# Fitting an antibody to an acidic site on a DUF2577 protein

Carboxylates are demanding partners: burying them costs water, which a binder must replace with hydrogen bonds or positive charge. This site on a bacterial DUF2577 domain-containing protein is crowded with them, interspersed with small hydrophobic patches and lysines.

Target: MNGYEQIIKLMRQQGEVNNLPVPRLAEMTAPAECDIGDLILDSDDLLVADHLKGELKKGDTVLVQRVNDETYAIIERLVEL

Starting antibody Fv: VH: QVQLQQSDAELVKPGASVKISCKASGYTFTKHKMHWVKQKPEQGLEWIGYIHPKSGTTKYNEKFKGKATLTADKSSSTAYMQLNSLTSEDSAVYFCKMDLDGYWGQGTTLTVSS VL: DIVMTQSQKFMSTSLGNRVSVTCKASQNIYGIIAWFQQKPGQSPKTLIYSASSRFSGVPDRFTGSGSGTDFTLTINNVQSEDLAEYFCQQDYSNPRTFGGGTKLEIK

Structure prediction before any mutation:
């Protein structure tokens, strides 16, 4: 790999780091189904924080982060104080 | 109102291929996965797989890998299932199905006969 | 693969009665189960999703219940139009799997 190619690779890596998906709010439409606006996510698309497994219900507000092209993580359930 | 309109019944010979269509209307096609299900007479239902129309990403039941190929055309809101190397065991009714809590197509009967 | 077992293949009842269709999963599916109705010569229709949520347009005489591995579809006040086959499906993990079906006959 020549120096020009190494520079291009580094620029791409820096772009990916700087463009990491931010968490967003979403609503559970079923215990294993989440509406993030442009997609309905189901059990194939979702990882869930271990303490939330089996605990989520329709109407819950959750914090969701995209992990990769096919997978989203439910990080936490949010409630009012 | 959501509608999934499937293509007409097919009568084909062993060894042929067939492509079944499922035209969606009444919802945002790219927002929801499209599933395919096989039903043989007097038999249970079998899940074939799904396609996510937005990305083209597919998942298959291992039993149907190599048998079925799922595609989608976003511009026409139509999902397709191609079945290859047909045998009499492929004779069944095939359904498209929207998501976990979605609607079913009317079914497409496939008959493989010599 | 998660095996979904509907132990009763046939059930017979009278109009107005209450009937319960059971489905047992081979492992915990966390309530991620649907119930479908298939009338003779028709495509399936979704009745219940997420164990107990009624699909749009489904009469409230259809109720779903259960947790863990044991799930029940209950039909109250059975009507003549309820003559159908009933299937459960788990949507928890791939491959998605269906129960073998329960045919409801009305005397």
């Amino acid at each position: 790999m020549n120096g020009y190619e190494q520079i291009i690779k580094l620029m791409r890596q820096q772009g990916e780091v700087n463009n990491l998906p931010v968490p967003r709010l979403a609503e559970m439409t079923a215990p294993a189904e989440c509406d993030i606006g442009d997609l309905i996510l189901d059990s194939d698309d979702l990882l869930v924080a271990d303490h939330l497994k089996g605990e989520l219900k329709k109407g819950d507000t959750v914090l969701v982060q995209r992990v990769n092209d096919e997978t989203y993580a439910i990080i936490e359930r949010l409630v009012e104080l | 109102q959501v509608q999934l309109q499937q293509s007409d019944a097919e009568l084909v010979k062993p060894g042929a291929s067939v492509k079944i269509s499922c035209k969606a209307s009444g919802y945002t096609f790219t927002k929801h996965k499209m599933h395919w299900v096989k039903q043989k007479p007097e038999q249970g239902l079998e899940w074939i797989g799904y396609i996510h129309p937005k990305s083209g990403t597919t998942k298959y039941n291992e039993k149907f890998k190599g048998k079925a190929t799922l595609t989608a055309d976003k511009s026409s809101s139509t999902a397709y299932m191609q079945l290859n190397s047909l045998t009499s065991e492929d004779s069944a009714v095939y359904f498209c199905k929207m998501d976990l809590d979605g609607y079913w197509g009317q079914g497409t009967t496939l008959t493989v006969s010599s | 693969d998660i095996v979904m077992t509907q132990s009763q293949k046939f059930m017979s009842t009278s109009l107005g009665n209450r009937v319960s269709v059971t489905c047992k999963a081979s492992q915990n599916i966390y309530g991620i189960i649907a119930w479908f109705q298939q009338k003779p010569g028709q495509s399936p229709k979704t009745l219940i999703y997420s164990a107990s949520s009624r699909f749009s347009g489904v009469p409230d005489r259809f109720t779903g219940s259960g947790s863990g591995t044991d799930f029940t579809l209950t039909i109250n006040n059975v009507q003549s139009e309820d003559l159908a086959e009933y299937f459960c499906q788990q949507d928890y993990s791939n491959p998605r799997t269906f129960g073998g079906g329960t045919k409801l006959e009305i005397k």

All structures and binding effects here are computational predictions, not measurements. Antibody residues are labelled VH or VL and numbered sequentially along each chain. Each design is built on, and compared with, the best design so far.

## The VH loops

The first design is VH H32F + VH D101H. VH H32 rests against target I40, while VH D101 sits near the like charge of target E33. The predicted effect is neutral, and the starting antibody stays. Phenylalanine keeps the I40 contact and histidine only grazes E33, so removing this repulsion brings no evident gain.

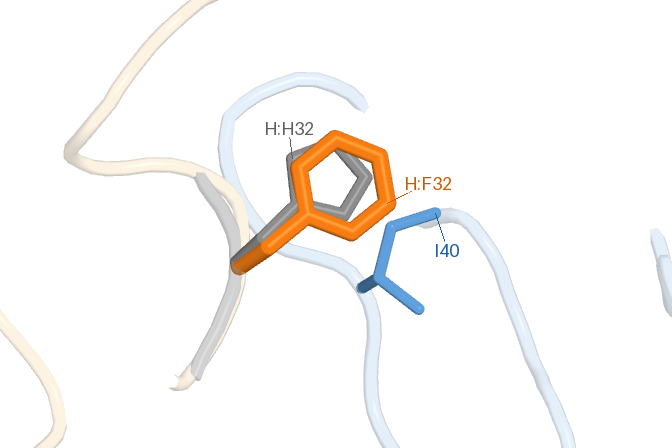
VH H32F beside target I40, with the old side chain gray, the new one orange and target residues blue. Throughout, dashed lines are the polar contacts of just the one model drawn; the text follows the consensus of the predictions, so the two can differ.

Next comes VH K33Y + VH T57S. VH K33 forms salt bridges with target D42 and D45, and VH T57 touches target E70. Predicted affinity falls sharply, and the pair is dropped. The model cannot place the antibody reliably, possibly because tyrosine offers the aspartates no countercharge.

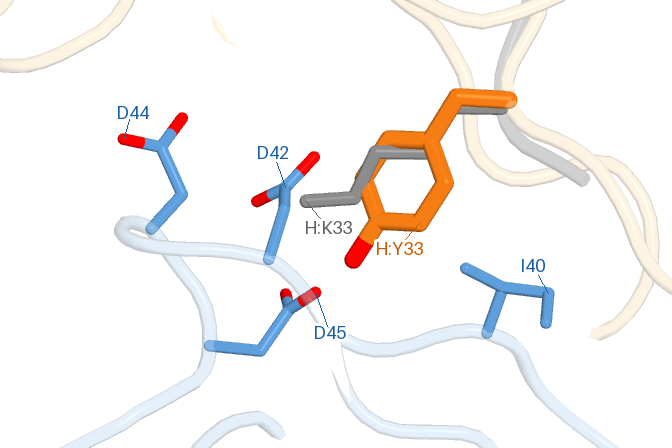
VH K33Y, overlaid on the earlier pose, with target I40, D42, D44 and D45.

VH T57V + VH L100V replaces that threonine by target E70 and a leucine with no stable target contact. The pair is predicted to be harmless but is not adopted. Valine still meets E70, suggesting that the threonine hydroxyl is dispensable, and VH V100 stays out of contact.

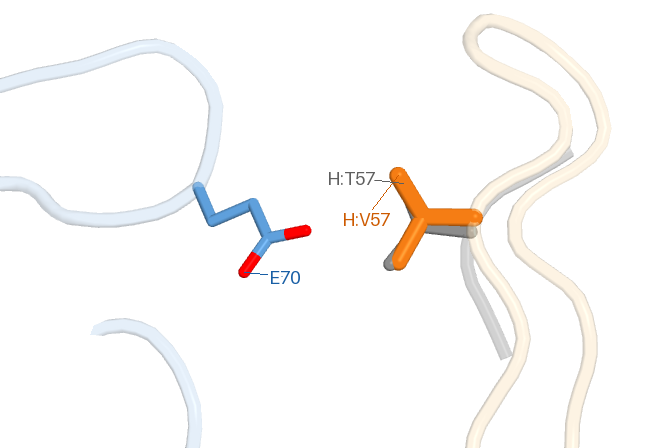
VH T57V next to target E70.

## The CDR-H3 and VL edge

In VH D99N + VL Y30G, the aspartate lies near target E33 and the tyrosine leans on target K53. Predicted affinity holds level, so neither is kept. Asparagine turns a repulsion into a hydrogen bond with E33, while glycine gives up the K53 contact. A gain and a loss may cancel.

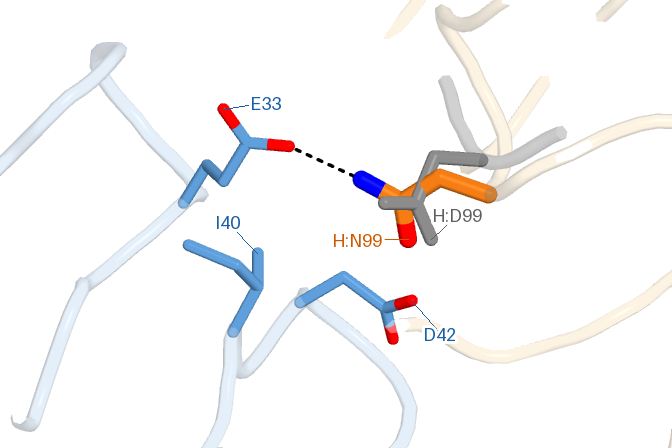
VH D99N with target E33, I40 and D42.

VH L100S + VL S53Y changes two residues that lack a persistent hold on the target. This design outperforms in silico and becomes the best design so far. VH S100 remains out of contact, but VL Y53 reaches target P31 and K58. An aromatic ring suits both proline and the hydrocarbon stem of lysine, making tyrosine the likelier contributor.

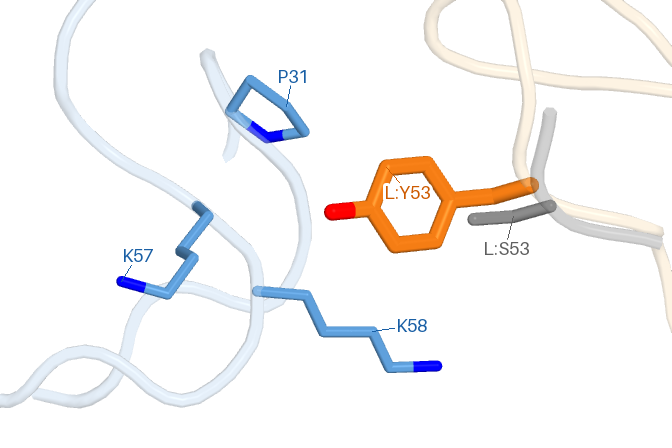
VL S53Y with target P31, K57 and K58.

## The aspartate cluster and its flanks

VH K33N + VH K59A removes the lysine paired with target D42 and D45, and another that only brushes target D44 and E70. The predicted effect is strongly negative, and both lysines stay. No dependable binding arrangement emerges. Asparagine is short and neutral, probably a poor substitute amid carboxylates.

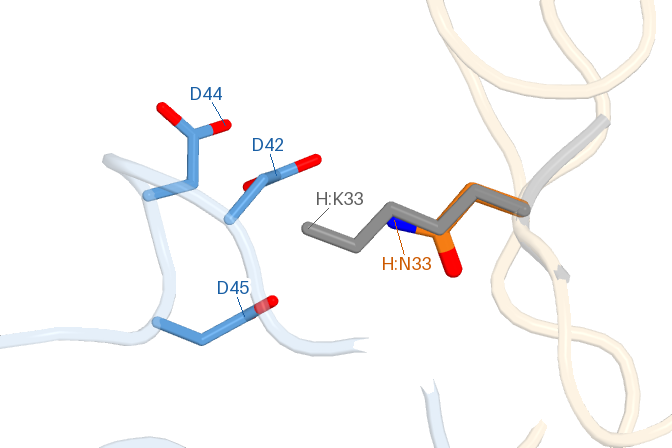
VH K33N, overlaid on the earlier pose, with target D42, D44 and D45.

VH S100I + VL Y53S replaces the noncontacting serine and the tyrosine lying on target P31 and K58. Predicted affinity falls, and the design is set aside. Neither new residue engages the target, which supports the inference that the ring's packing matters.

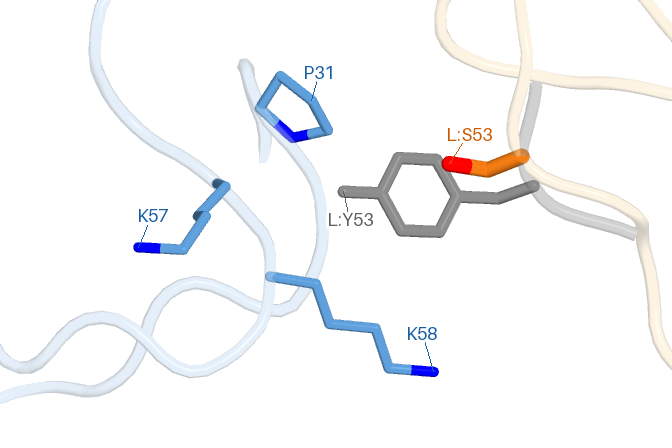
VL Y53S with target P31, K57 and K58.

VH K33N + VL N94T alters the salt-bridging lysine and an asparagine hydrogen-bonded to target D44. The design underperforms badly in silico and is discarded. Again the antibody's position is uncertain, pointing toward the recurring lysine loss, though threonine's effect is not separated.

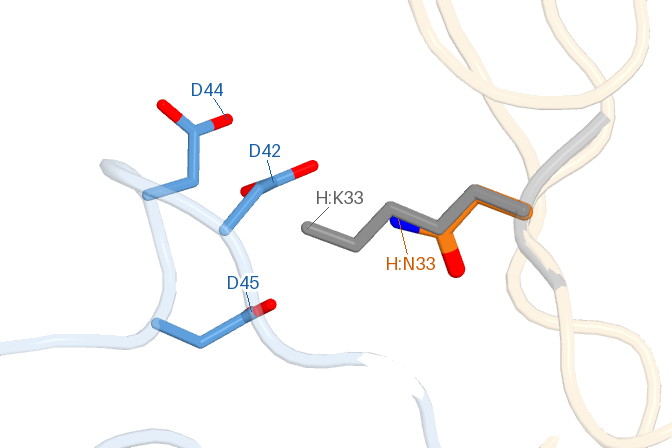
VH K33N, superimposed on the earlier pose, near target D42, D44 and D45.

The next design is VH K31Y + VL Y49L. VH K31 pairs with target D35, hydrogen-bonds to the G37 and I40 backbones, and lies along D38, L39 and I40. Framework residue VL Y49 touches target A30 and hydrogen-bonds to K58. The pair is predicted to be very harmful and is rejected. VH Y31 retains the backbone bonds but loses the salt bridge and the packing against L39 and I40, while VL L49 loses contact. Either replacement could be responsible.

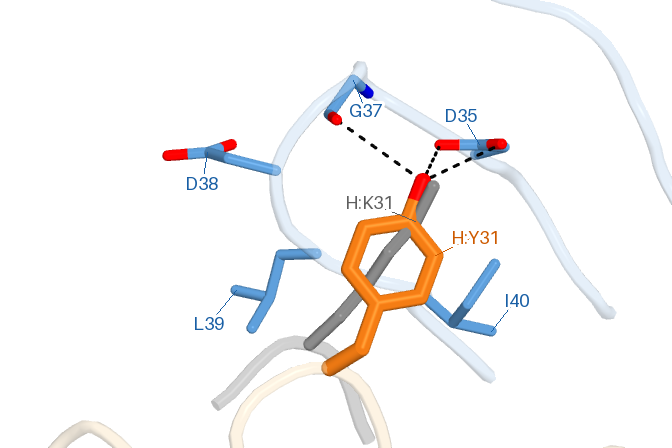
VH K31Y with target D35, G37, D38, L39 and I40.

VH K33R + VL Y30S changes the partner of target D42 and D45 and the ring against target K53. The predicted effect is negative, so neither carries forward. Arginine preserves both salt bridges, while serine leaves K53. Since an earlier design lost that ring without a net penalty, arginine's bulkier head may fit less well, though the contacts do not show why.

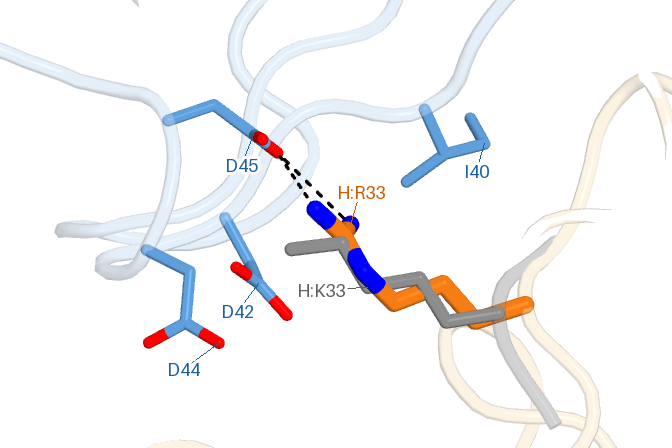
VH K33R with target I40, D42, D44 and D45.

VH K33N + VL Y53S removes both the charge facing target D42 and D45 and the ring on target P31 and K58. Predicted affinity falls steeply, and the best design so far stands. The complex cannot be modelled with confidence, as in every design with a neutral residue at VH 33, suggesting that this charge anchors the antibody.

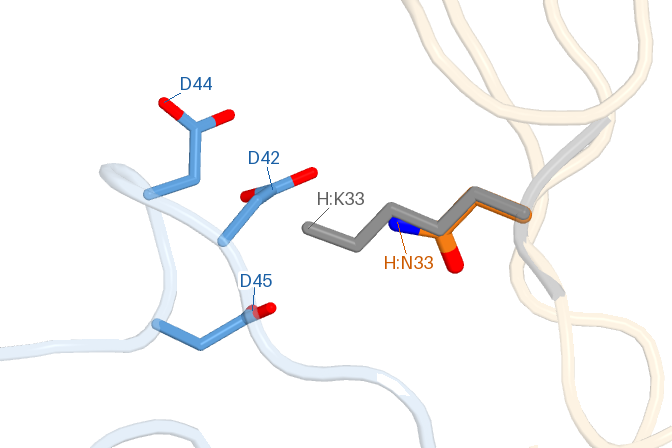
VH K33N, laid over the earlier pose, beside target D42, D44 and D45.

VH H52I + VL N94L replaces a histidine against target L39 and the asparagine bonded to target D44. The pair is predicted to be helpful, giving a new best design so far. Isoleucine scarcely reaches L39, and leucine packs against D44. Nearby, VH K54 shifts its packing from target L39 to D38, and VH K59 gains a salt bridge to target E70. The benefit may come from this rearrangement and cannot be assigned to either replacement alone.

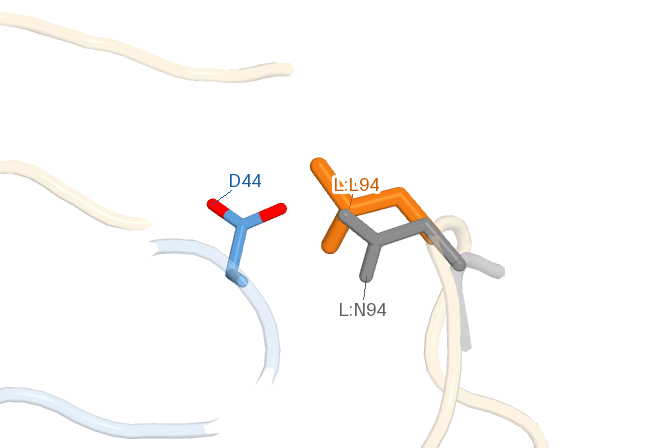
VL N94L beside target D44.

## Around CDR-L2 and CDR-L3

In VL S50F + VL Y53D, both original residues touch target P31, and the tyrosine also meets K58. The predicted effect is strongly negative, and the pair is dropped. Phenylalanine spreads across target A30 through E33, but aspartate finds no partner. Hydrogen bonds from VH Y50 to target D44 and VL Y49 to target K58 vanish, so the added bulk may disturb the fit.

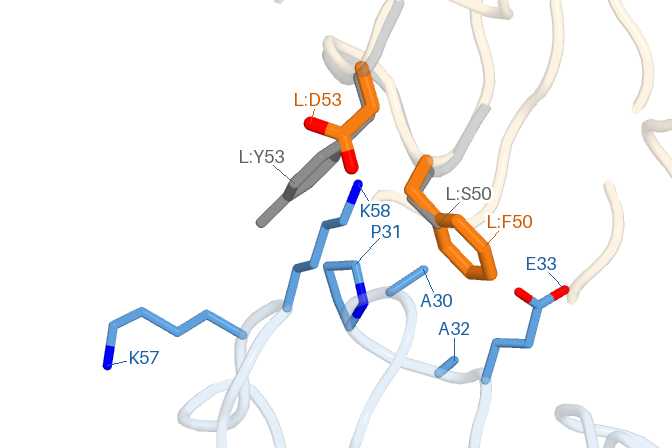
VL S50F + VL Y53D with target A30, P31, A32, E33, K57 and K58.

VL Y49E + VL R96H replaces the tyrosine contacting target A30 and K58 and an arginine paired with target D42. Predicted affinity is about unchanged, and neither is adopted. Glutamate approaches the like charge of target E33, histidine hydrogen-bonds to target D44, and several other contacts disappear. The contacts do not explain this tolerance, but it casts more suspicion on VH K31Y in the earlier pairing with VL Y49L.

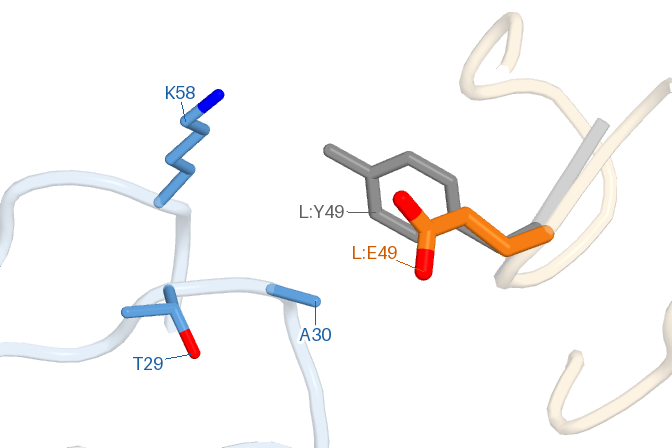
VL Y49E with target T29, A30 and K58.

VL Y53W + VL L94I changes the ring on target P31 and K58 and the leucine against target D44. The design underperforms in silico and is not kept. Isoleucine still touches D44, while tryptophan retains K58 but misses P31, a plausible source of the decline.

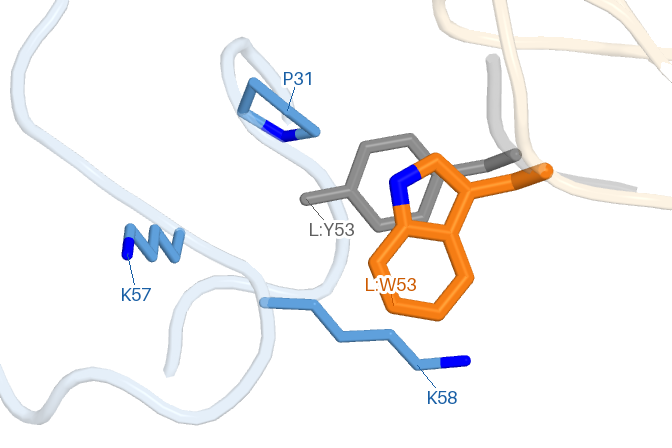
VL Y53W with target P31, K57 and K58.

## The assembled interface

The best design overall carries VH H52I + VH L100S + VL S53Y + VL N94L. It far outperforms the start in silico, with moderate confidence in its predicted interface.

Final design: VH: QVQLQQSDAELVKPGASVKISCKASGYTFTKHKMHWVKQKPEQGLEWIGYIIPKSGTTKYNEKFKGKATLTADKSSSTAYMQLNSLTSEDSAVYFCKMDSDGYWGQGTTLTVSS VL: DIVMTQSQKFMSTSLGNRVSVTCKASQNIYGIIAWFQQKPGQSPKTLIYSASYRFSGVPDRFTGSGSGTDFTLTINNVQSEDLAEYFCQQDYSLPRTFGGGTKLEIK

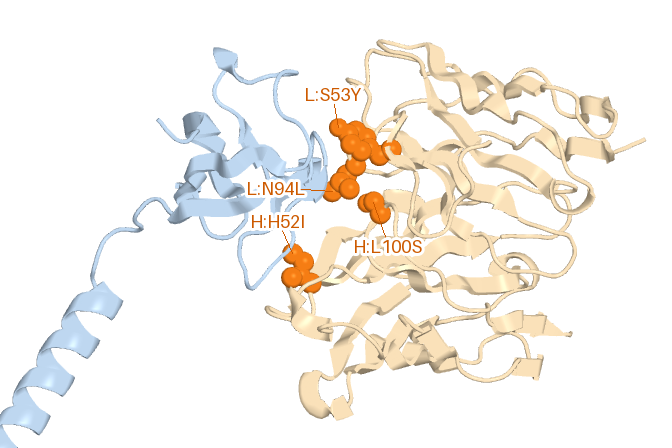
The final complex, with the target pale blue, the antibody pale orange and side chains that differ from the start as orange spheres.

The predictions favor positive charge facing the target's acids: above all lysine at VH 33, which finally bridges target D42, D44 and D45, and probably lysine at VH 31 against D35. VH K54 and VH K59 add salt bridges to target D38 and E70. Tyrosine at VL 53 suits target P31 and K58, and leucine at VL 94, beside target D44, is favored together with isoleucine at VH 52.

Although the replacements were made only in pairs, the predictions argue against neutralizing VH 31 or VH 33, shrinking or enlarging VL Y53, and perhaps adding bulk at VL 50. Relieving the repulsion near target E33 shows no net predicted benefit.